# Mutating a nanobody against a bacterial peptidyl-prolyl cis-trans isomerase

The target is a bacterial peptidyl-prolyl cis-trans isomerase: MKRMKQLFLTLSFFFFVTGLSAEELLIQDTKQGLGKEAIRGTTVVVHYTGKLTNGKVFDSSVDRGEPFSFQLGQGQVIQGWERGIMGMKEGGKRKLTIPPKYGYGDRAVGPIPANSTLVFDVELIKVK

The starting nanobody, numbered sequentially along its chain: EVQLLESGGGEVQPGGSLRLSCAASGSTISNASMSWYRQAPGKQREWVSTIPSPSLILYAESVKGRFTISRDNAKNTLYLQMSSLRAEDTAVYYCARERRPLVGPNYEPDYWGQGTLVTVKP

Backbone model:
Amino acid sequence: MKRMKQLFLTLSFFFFVTGLSAEELLIQDTKQGLGKEAIRGTTVVVHYTGKLTNGKVFDSSVDRGEPFSFQLGQGQVIQGWERGIMGMKEGGKRKLTIPPKYGYGDRAVGPIPANSTLVFDVELIKVK
Amino acid sequence: EVQLLESGGGEVQPGGSLRLSCAASGSTISNASMSWYRQAPGKQREWVSTIPSPSLILYAESVKGRFTISRDNAKNTLYLQMSSLRAEDTAVYYCARERRPLVGPNYEPDYWGQGTLVTVKP
């Protein structure tokens, strides 16, 4: 009876901890911007470097020498970017830690495995 | 319209080598993110290698050290040099042009080739 209860509690604890694990978007300002604010409906121009939690870089607009432009709030990018770039000001930089539900979910995307947490360094170049 | 045409597949003995080509038309690939994928019989398509930019090259662990991705901008052609081939490398190999990872959760590459079959005899 005691051993069965301990095993059941251990399984419940593991399941409970898994259900409470940090599935939240983490947004860390690394440099404050002073220019125009990125809000819903604005077109933003960014530089980014994307990597996996093991540090492997899978894409970088900086390495390519070509910034990326998109309109906020239009579903053109992953949800971690929509939420994580909202409120940035021109010249600002953020580190975004994006769990799968705000990224690509359970899909593998090129060098990005299924169920990956993504880490982006993002610099807001311009708000149009 | 961008079109991608793979060639260079065939039968090879274990330990052998093949060079796959992907001729692109309709636009240049020099600044594009270009990839190789493969699909073995009865398996899901899997990523093999990507060249996202001139100085960044990525490989799946299963092929690292054996496969080399490259491109020739003058010929507008992507290559996959495969060496030390094994039975598990048997697959249809696809060339693809990637969108950037900022597309929504229903990501798919922009363009796919038709594929070229590589068979490594047991």

Every structure and binding outcome here is a prediction, with no measurement behind it.

## S55->R

Binder S55, in CDR2, hydrogen-bonds to target D63. With arginine here, predicted binding is essentially unchanged, and the starting design remains the reference, the best design so far. R55 forms a salt bridge and a backbone hydrogen bond with that aspartate, but ordering a long side chain may cancel the gain.

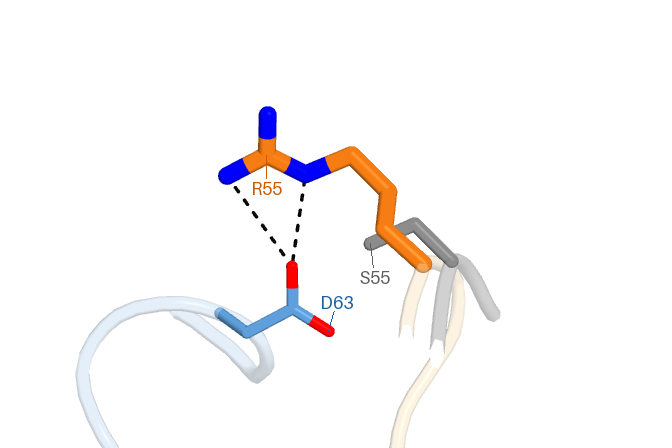
S55->R beside target D63, with the old side chain gray, the new one orange and target residues blue. Here and below, any dashes link polar atoms that lie close in one sampled model; only those that persist from model to model count as bonds in the text.

## T50->L, Y59->M and R100->K

In CDR2, T50 grazes target P111 and Y59 grazes target K56. In CDR3, R100 forms a salt bridge with target D59 and lies against target R64. The mutant is inferior by the score. L50 packs against the proline, M59 has no stable contact, and K100 loses the bridge while staying near the positive arginine. Uncompensated repulsion may contribute.

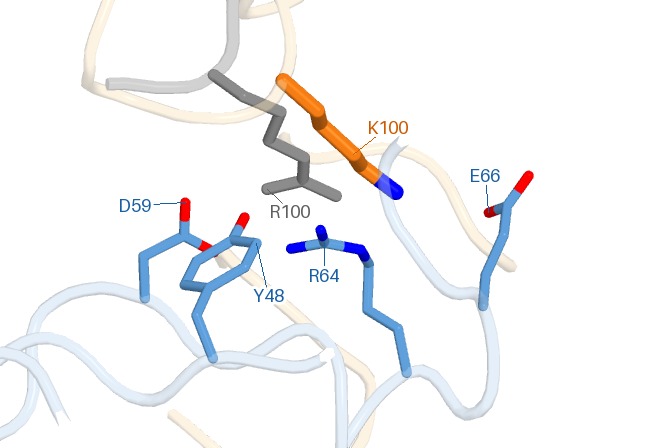
R100->K among target Y48, D59, R64 and E66.

## S55->G, R100->K and P101->V

Binder S55 bonds to target D63, R100 pairs with target D59, and P101 rests on target Y48. Together these mutations reduce predicted binding. K100 pairs with target E66 instead, and V101 adds target F68. However, binder positions 53 and 55 both lose their hydrogen bonds to target D63, which may outweigh the added packing.

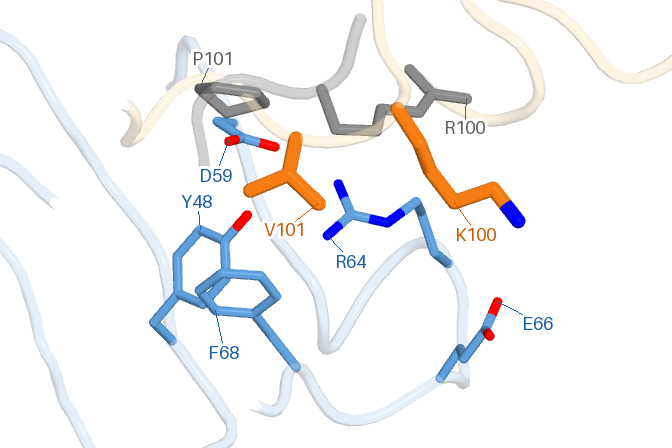
P101->V and R100->K near target Y48, D59, E66 and F68, with the old binder overlaid on the new pose.

## R100->P, P101->S and L102->Y

In the reference, R100 contacts target D59 and R64, P101 meets target Y48, and L102 brushes target Y104. Predicted binding holds about level, so the reference stays. Y102 lies against target F58, D59, V109, P111 and I112, and S101 reaches target F68. These gains may offset the lost salt bridge.

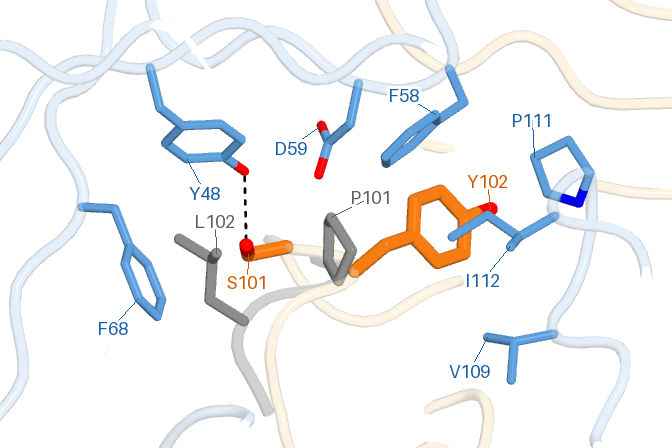
L102->Y and P101->S near target Y48, F58, F68 and P111, with the old binder overlaid on the new pose.

## L58->D

Binder L58, in CDR2, sits against target F58 and P111. Predicted binding is reduced with aspartate. D58 gains a salt bridge to target K56 but gives up the nonpolar packing, and binder S53 loses its bond to target D63. A charge pair seems a poor substitute for covering this hydrophobic patch.

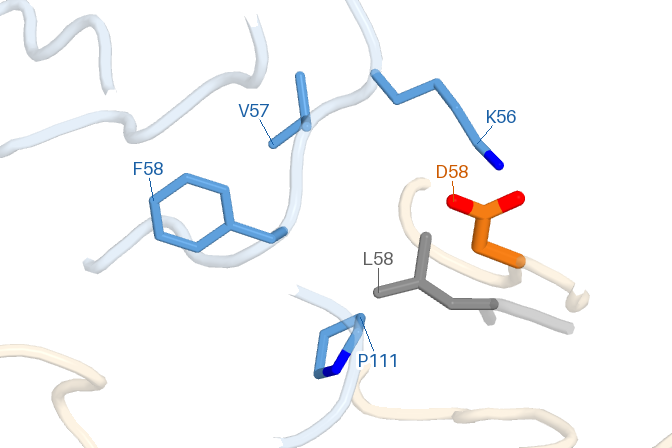
L58->D beside target K56, V57, F58 and P111.

## L102->Y

Binder L102, which only skims target Y104, now changes alone. The mutant scores about the same as the reference and is not kept. Tyrosine contacts target F58, D59, P111 and I112, with a backbone hydrogen bond to the aspartate. These added contacts do not explain the flat result.

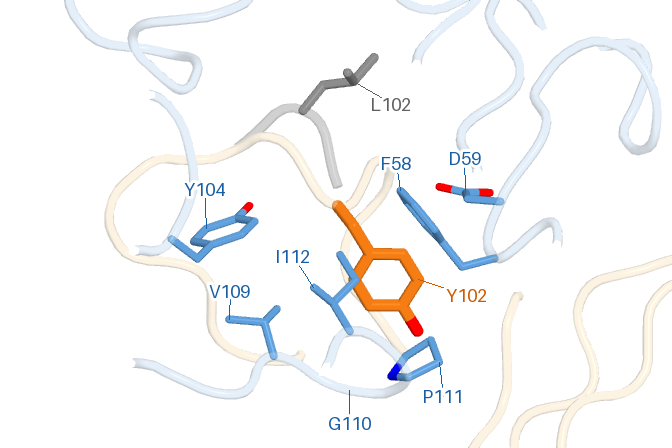
L102->Y near target F58, D59, P111 and I112, with the old binder overlaid on the new pose.

## L58->Y

Tyrosine replaces the binder leucine that touches target F58 and P111. Predicted binding is greatly reduced. Y58 lies along target K56, V57 and F58 and hydrogen-bonds to the valine's backbone, but leaves the proline. Both replacements at this position lose target P111, suggesting that leucine's shape suits the gap.

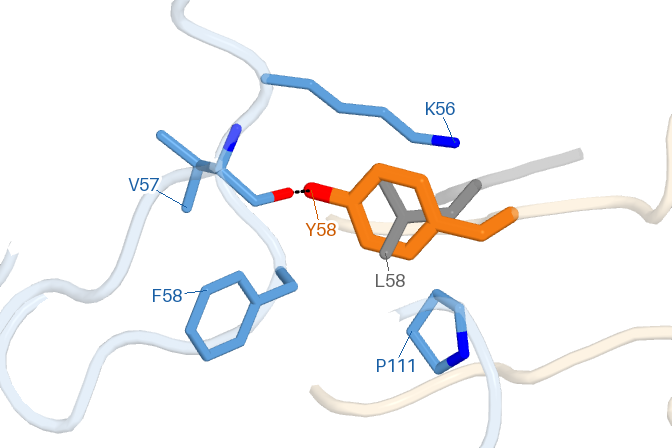
L58->Y beside target K56, V57, F58 and P111.

## S53->Y and R100->S

Binder S53 hydrogen-bonds to target D63, while R100 bridges to target D59. By the score, this pair is inferior to the reference. Y53 leans on target D63 and R64 without the hydrogen bond, and S100 bonds to target Y48 and R64. The new contacts probably fail to repay the lost polar ones.

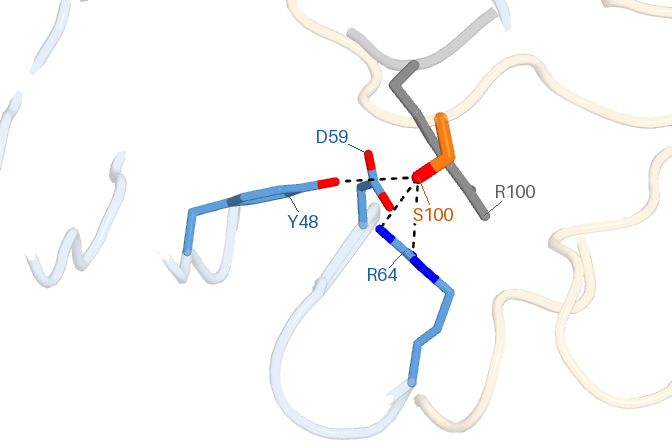
R100->S among target Y48, D59 and R64.

## L56->R, P101->L and Y107->M

Binder L56 touches target V57, and P101 touches target Y48. Binder Y107 rests on target Y104 and V109, with a backbone hydrogen bond to target R107. The combination reduces predicted binding. R56 gains a salt bridge to target D63, but binder S55 loses its bond there. L101 shifts to target F68, and M107 lacks the backbone bond. Any of these changes could be responsible.

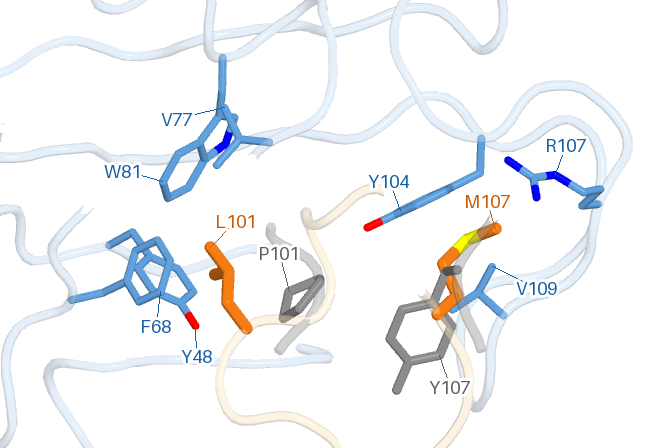
Y107->M and P101->L near target Y48, F68, Y104, R107 and V109.

## S55->R and Y107->R

Arginines replace binder S55, bonded to target D63, and binder Y107, packed against target Y104 and V109. Predicted binding is about unchanged, and neither is kept. R55 again forms its salt bridge. Binder R107 loses the backbone bond to target R107 but preserves the packing, perhaps through its long aliphatic stem.

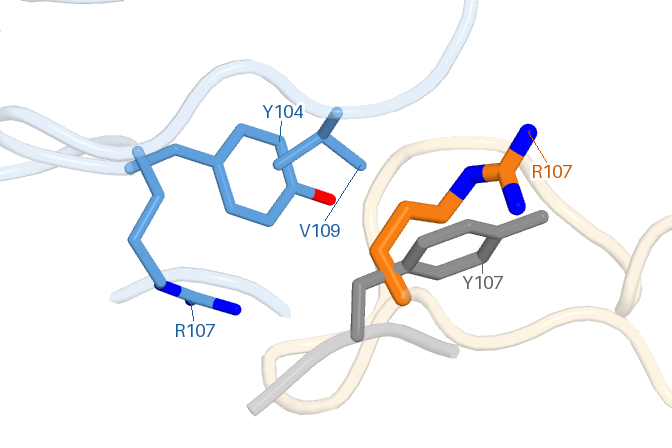
Binder Y107->R beside target Y104, R107 and V109.

## L56->I and P105->A

Binder L56 contacts target V57, and P105, in CDR3, makes a backbone hydrogen bond to target R107. Predicted binding is improved, and this mutant becomes the reference. I56 adds contact with target D63, while A105 touches target V77 and bonds backbone to backbone with target Q76. Elsewhere, binder P54 meets target D63 and R64, and R100 pairs with target E66.

Unlike proline, alanine has a backbone NH to donate and no ring restricting its angles, which may let the loop settle. Neither mutation is tested alone, so the credit stays with the pair.

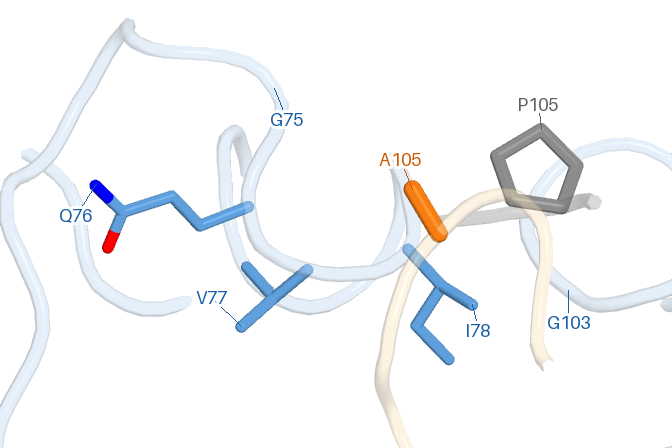
P105->A beside target G75, Q76, V77 and I78.

## P54->E

In the new reference, binder P54 rests against target D63 and R64. Glutamate reduces predicted binding. E54 keeps only the arginine contact, and neighbouring S53 lets go of target D63. Repulsion between carboxylates, or the loss of proline's rigidity, could unsettle this turn.

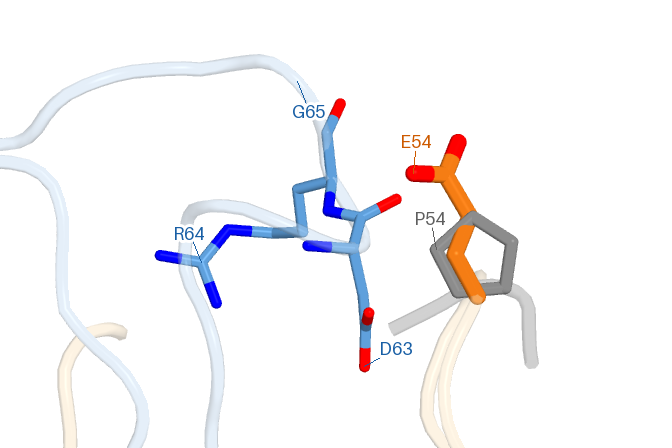
P54->E beside target D63, R64 and G65.

## T50->I and S53->H

Binder T50 lightly touches target P111, while S53 bonds to target D63 and contacts target R64. This mutant proves inferior by the score. I50 packs against the proline, and H53 bonds to the backbone of target S60, but binder residues 53 to 55 all lose contacts with target D63. As with tyrosine, a ring at position 53 may be too bulky.

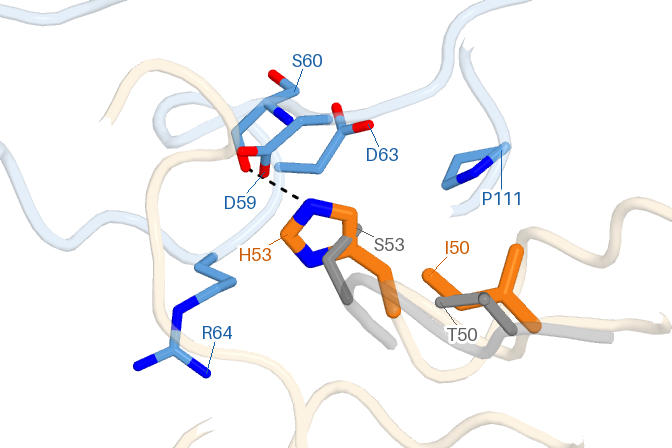
S53->H and T50->I near target S60, D63, R64 and P111.

## G104->F

Binder G104, in CDR3, makes a backbone hydrogen bond to target Y104. Phenylalanine improves predicted binding and is carried forward. F104 keeps that bond and adds packing against target F68, while binder L102 reaches target I112. The ring probably covers nonpolar surface that glycine leaves open.

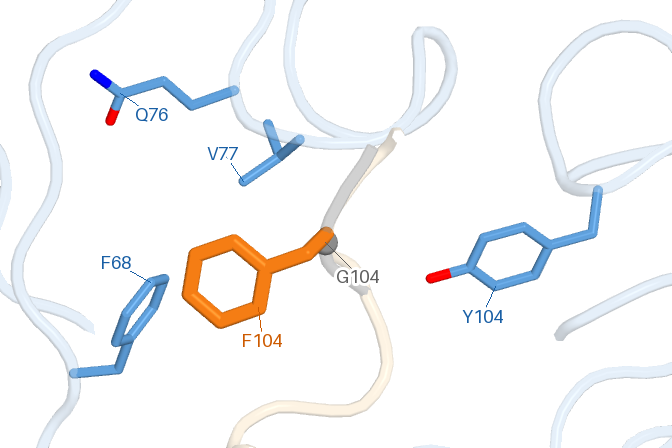
G104->F among target F68, Q76, V77 and Y104.

## P52->V

Binder P52, in CDR2, has no lasting target contact in this reference. The valine mutant is superior by the score and becomes the reference. V52 only grazes target F58 and D59, but binder R100 gains a salt bridge to target D59 and a hydrogen bond to the backbone of target S60. The benefit may therefore be indirect, through loop positioning.

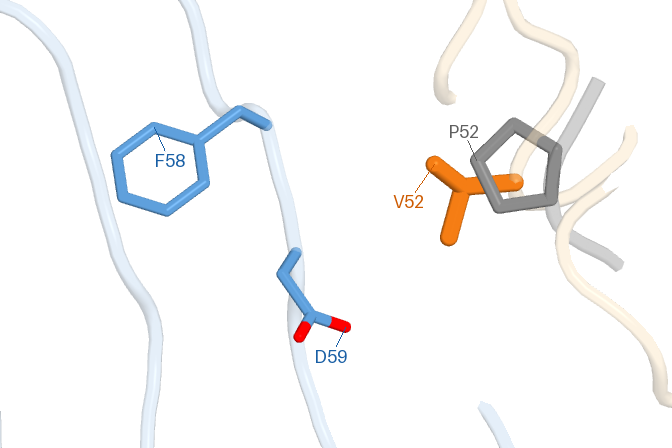
P52->V beside target F58 and D59.

## S33->I, P101->S and L102->Y

Binder S33, in CDR1, makes no consistent contact. P101 touches target Y48 and F68, while L102 touches target F58 and P111 and has a backbone bond to target D59. Predicted binding is improved, and all three mutations are kept.

I33 packs against target R64, and S101 hydrogen-bonds to target Y48. Y102 adds packing with target D59 and V109 and a backbone bond to target Y104. These gains may outweigh binder R100 losing its bridge to target D59. L102->Y was neutral earlier, both alone and alongside R100->P and P101->S, but the reference has since changed, so S33->I cannot take sole credit.

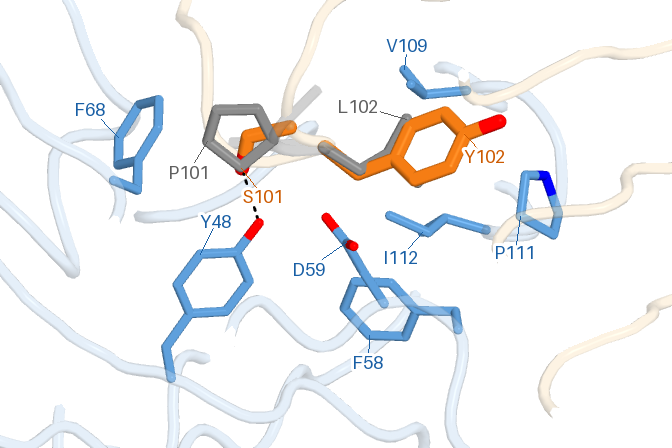
L102->Y and P101->S near target Y48, F58, D59, F68 and V109.

## The resulting design

The best design carries S33->I, P52->V, L56->I, P101->S, L102->Y, G104->F and P105->A, and its predicted binding is greatly improved over the start.

Its sequence: EVQLLESGGGEVQPGGSLRLSCAASGSTISNAIMSWYRQAPGKQREWVSTIVSPSIILYAESVKGRFTISRDNAKNTLYLQMSSLRAEDTAVYYCARERRSYVFANYEPDYWGQGTLVTVKP

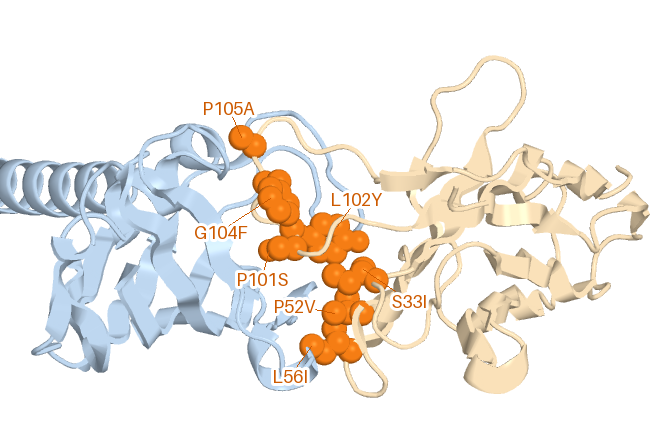
The whole complex, with the target pale blue, the binder pale orange and the mutated side chains as orange spheres.

## What this target wants from a binder

The predictions favor a CDR3 that combines hydrophobic packing with backbone hydrogen bonds. Binder V103 sits among target F68, V77, W81 and F120 and bonds to the backbone of target I78. Aromatic residues flank it, Y102 against target F58, V109 and P111, and F104 against target F68. Small residues fit on either side, with S101 bonding to target Y48 and A105 to target Q76. Binder Y107 covers target Y104 and V109, while binder R100 and E108 supply charges opposite target E66 and R107.

Outside CDR3, the models favor small polar residues at binder positions 53 and 55 for target D63, branched aliphatic residues at 33, 52 and 56, and leucine at 58. Framework W47 covers target G110 and P111.

The predictions disfavor aspartate or tyrosine at binder position 58 and glutamate at 54. Rings at 53 and lysine at 100 are also suspect, though tested only in combinations. An extra salt bridge is no guarantee of better predicted binding, especially when it costs nonpolar packing or a hydrogen bond to target D63.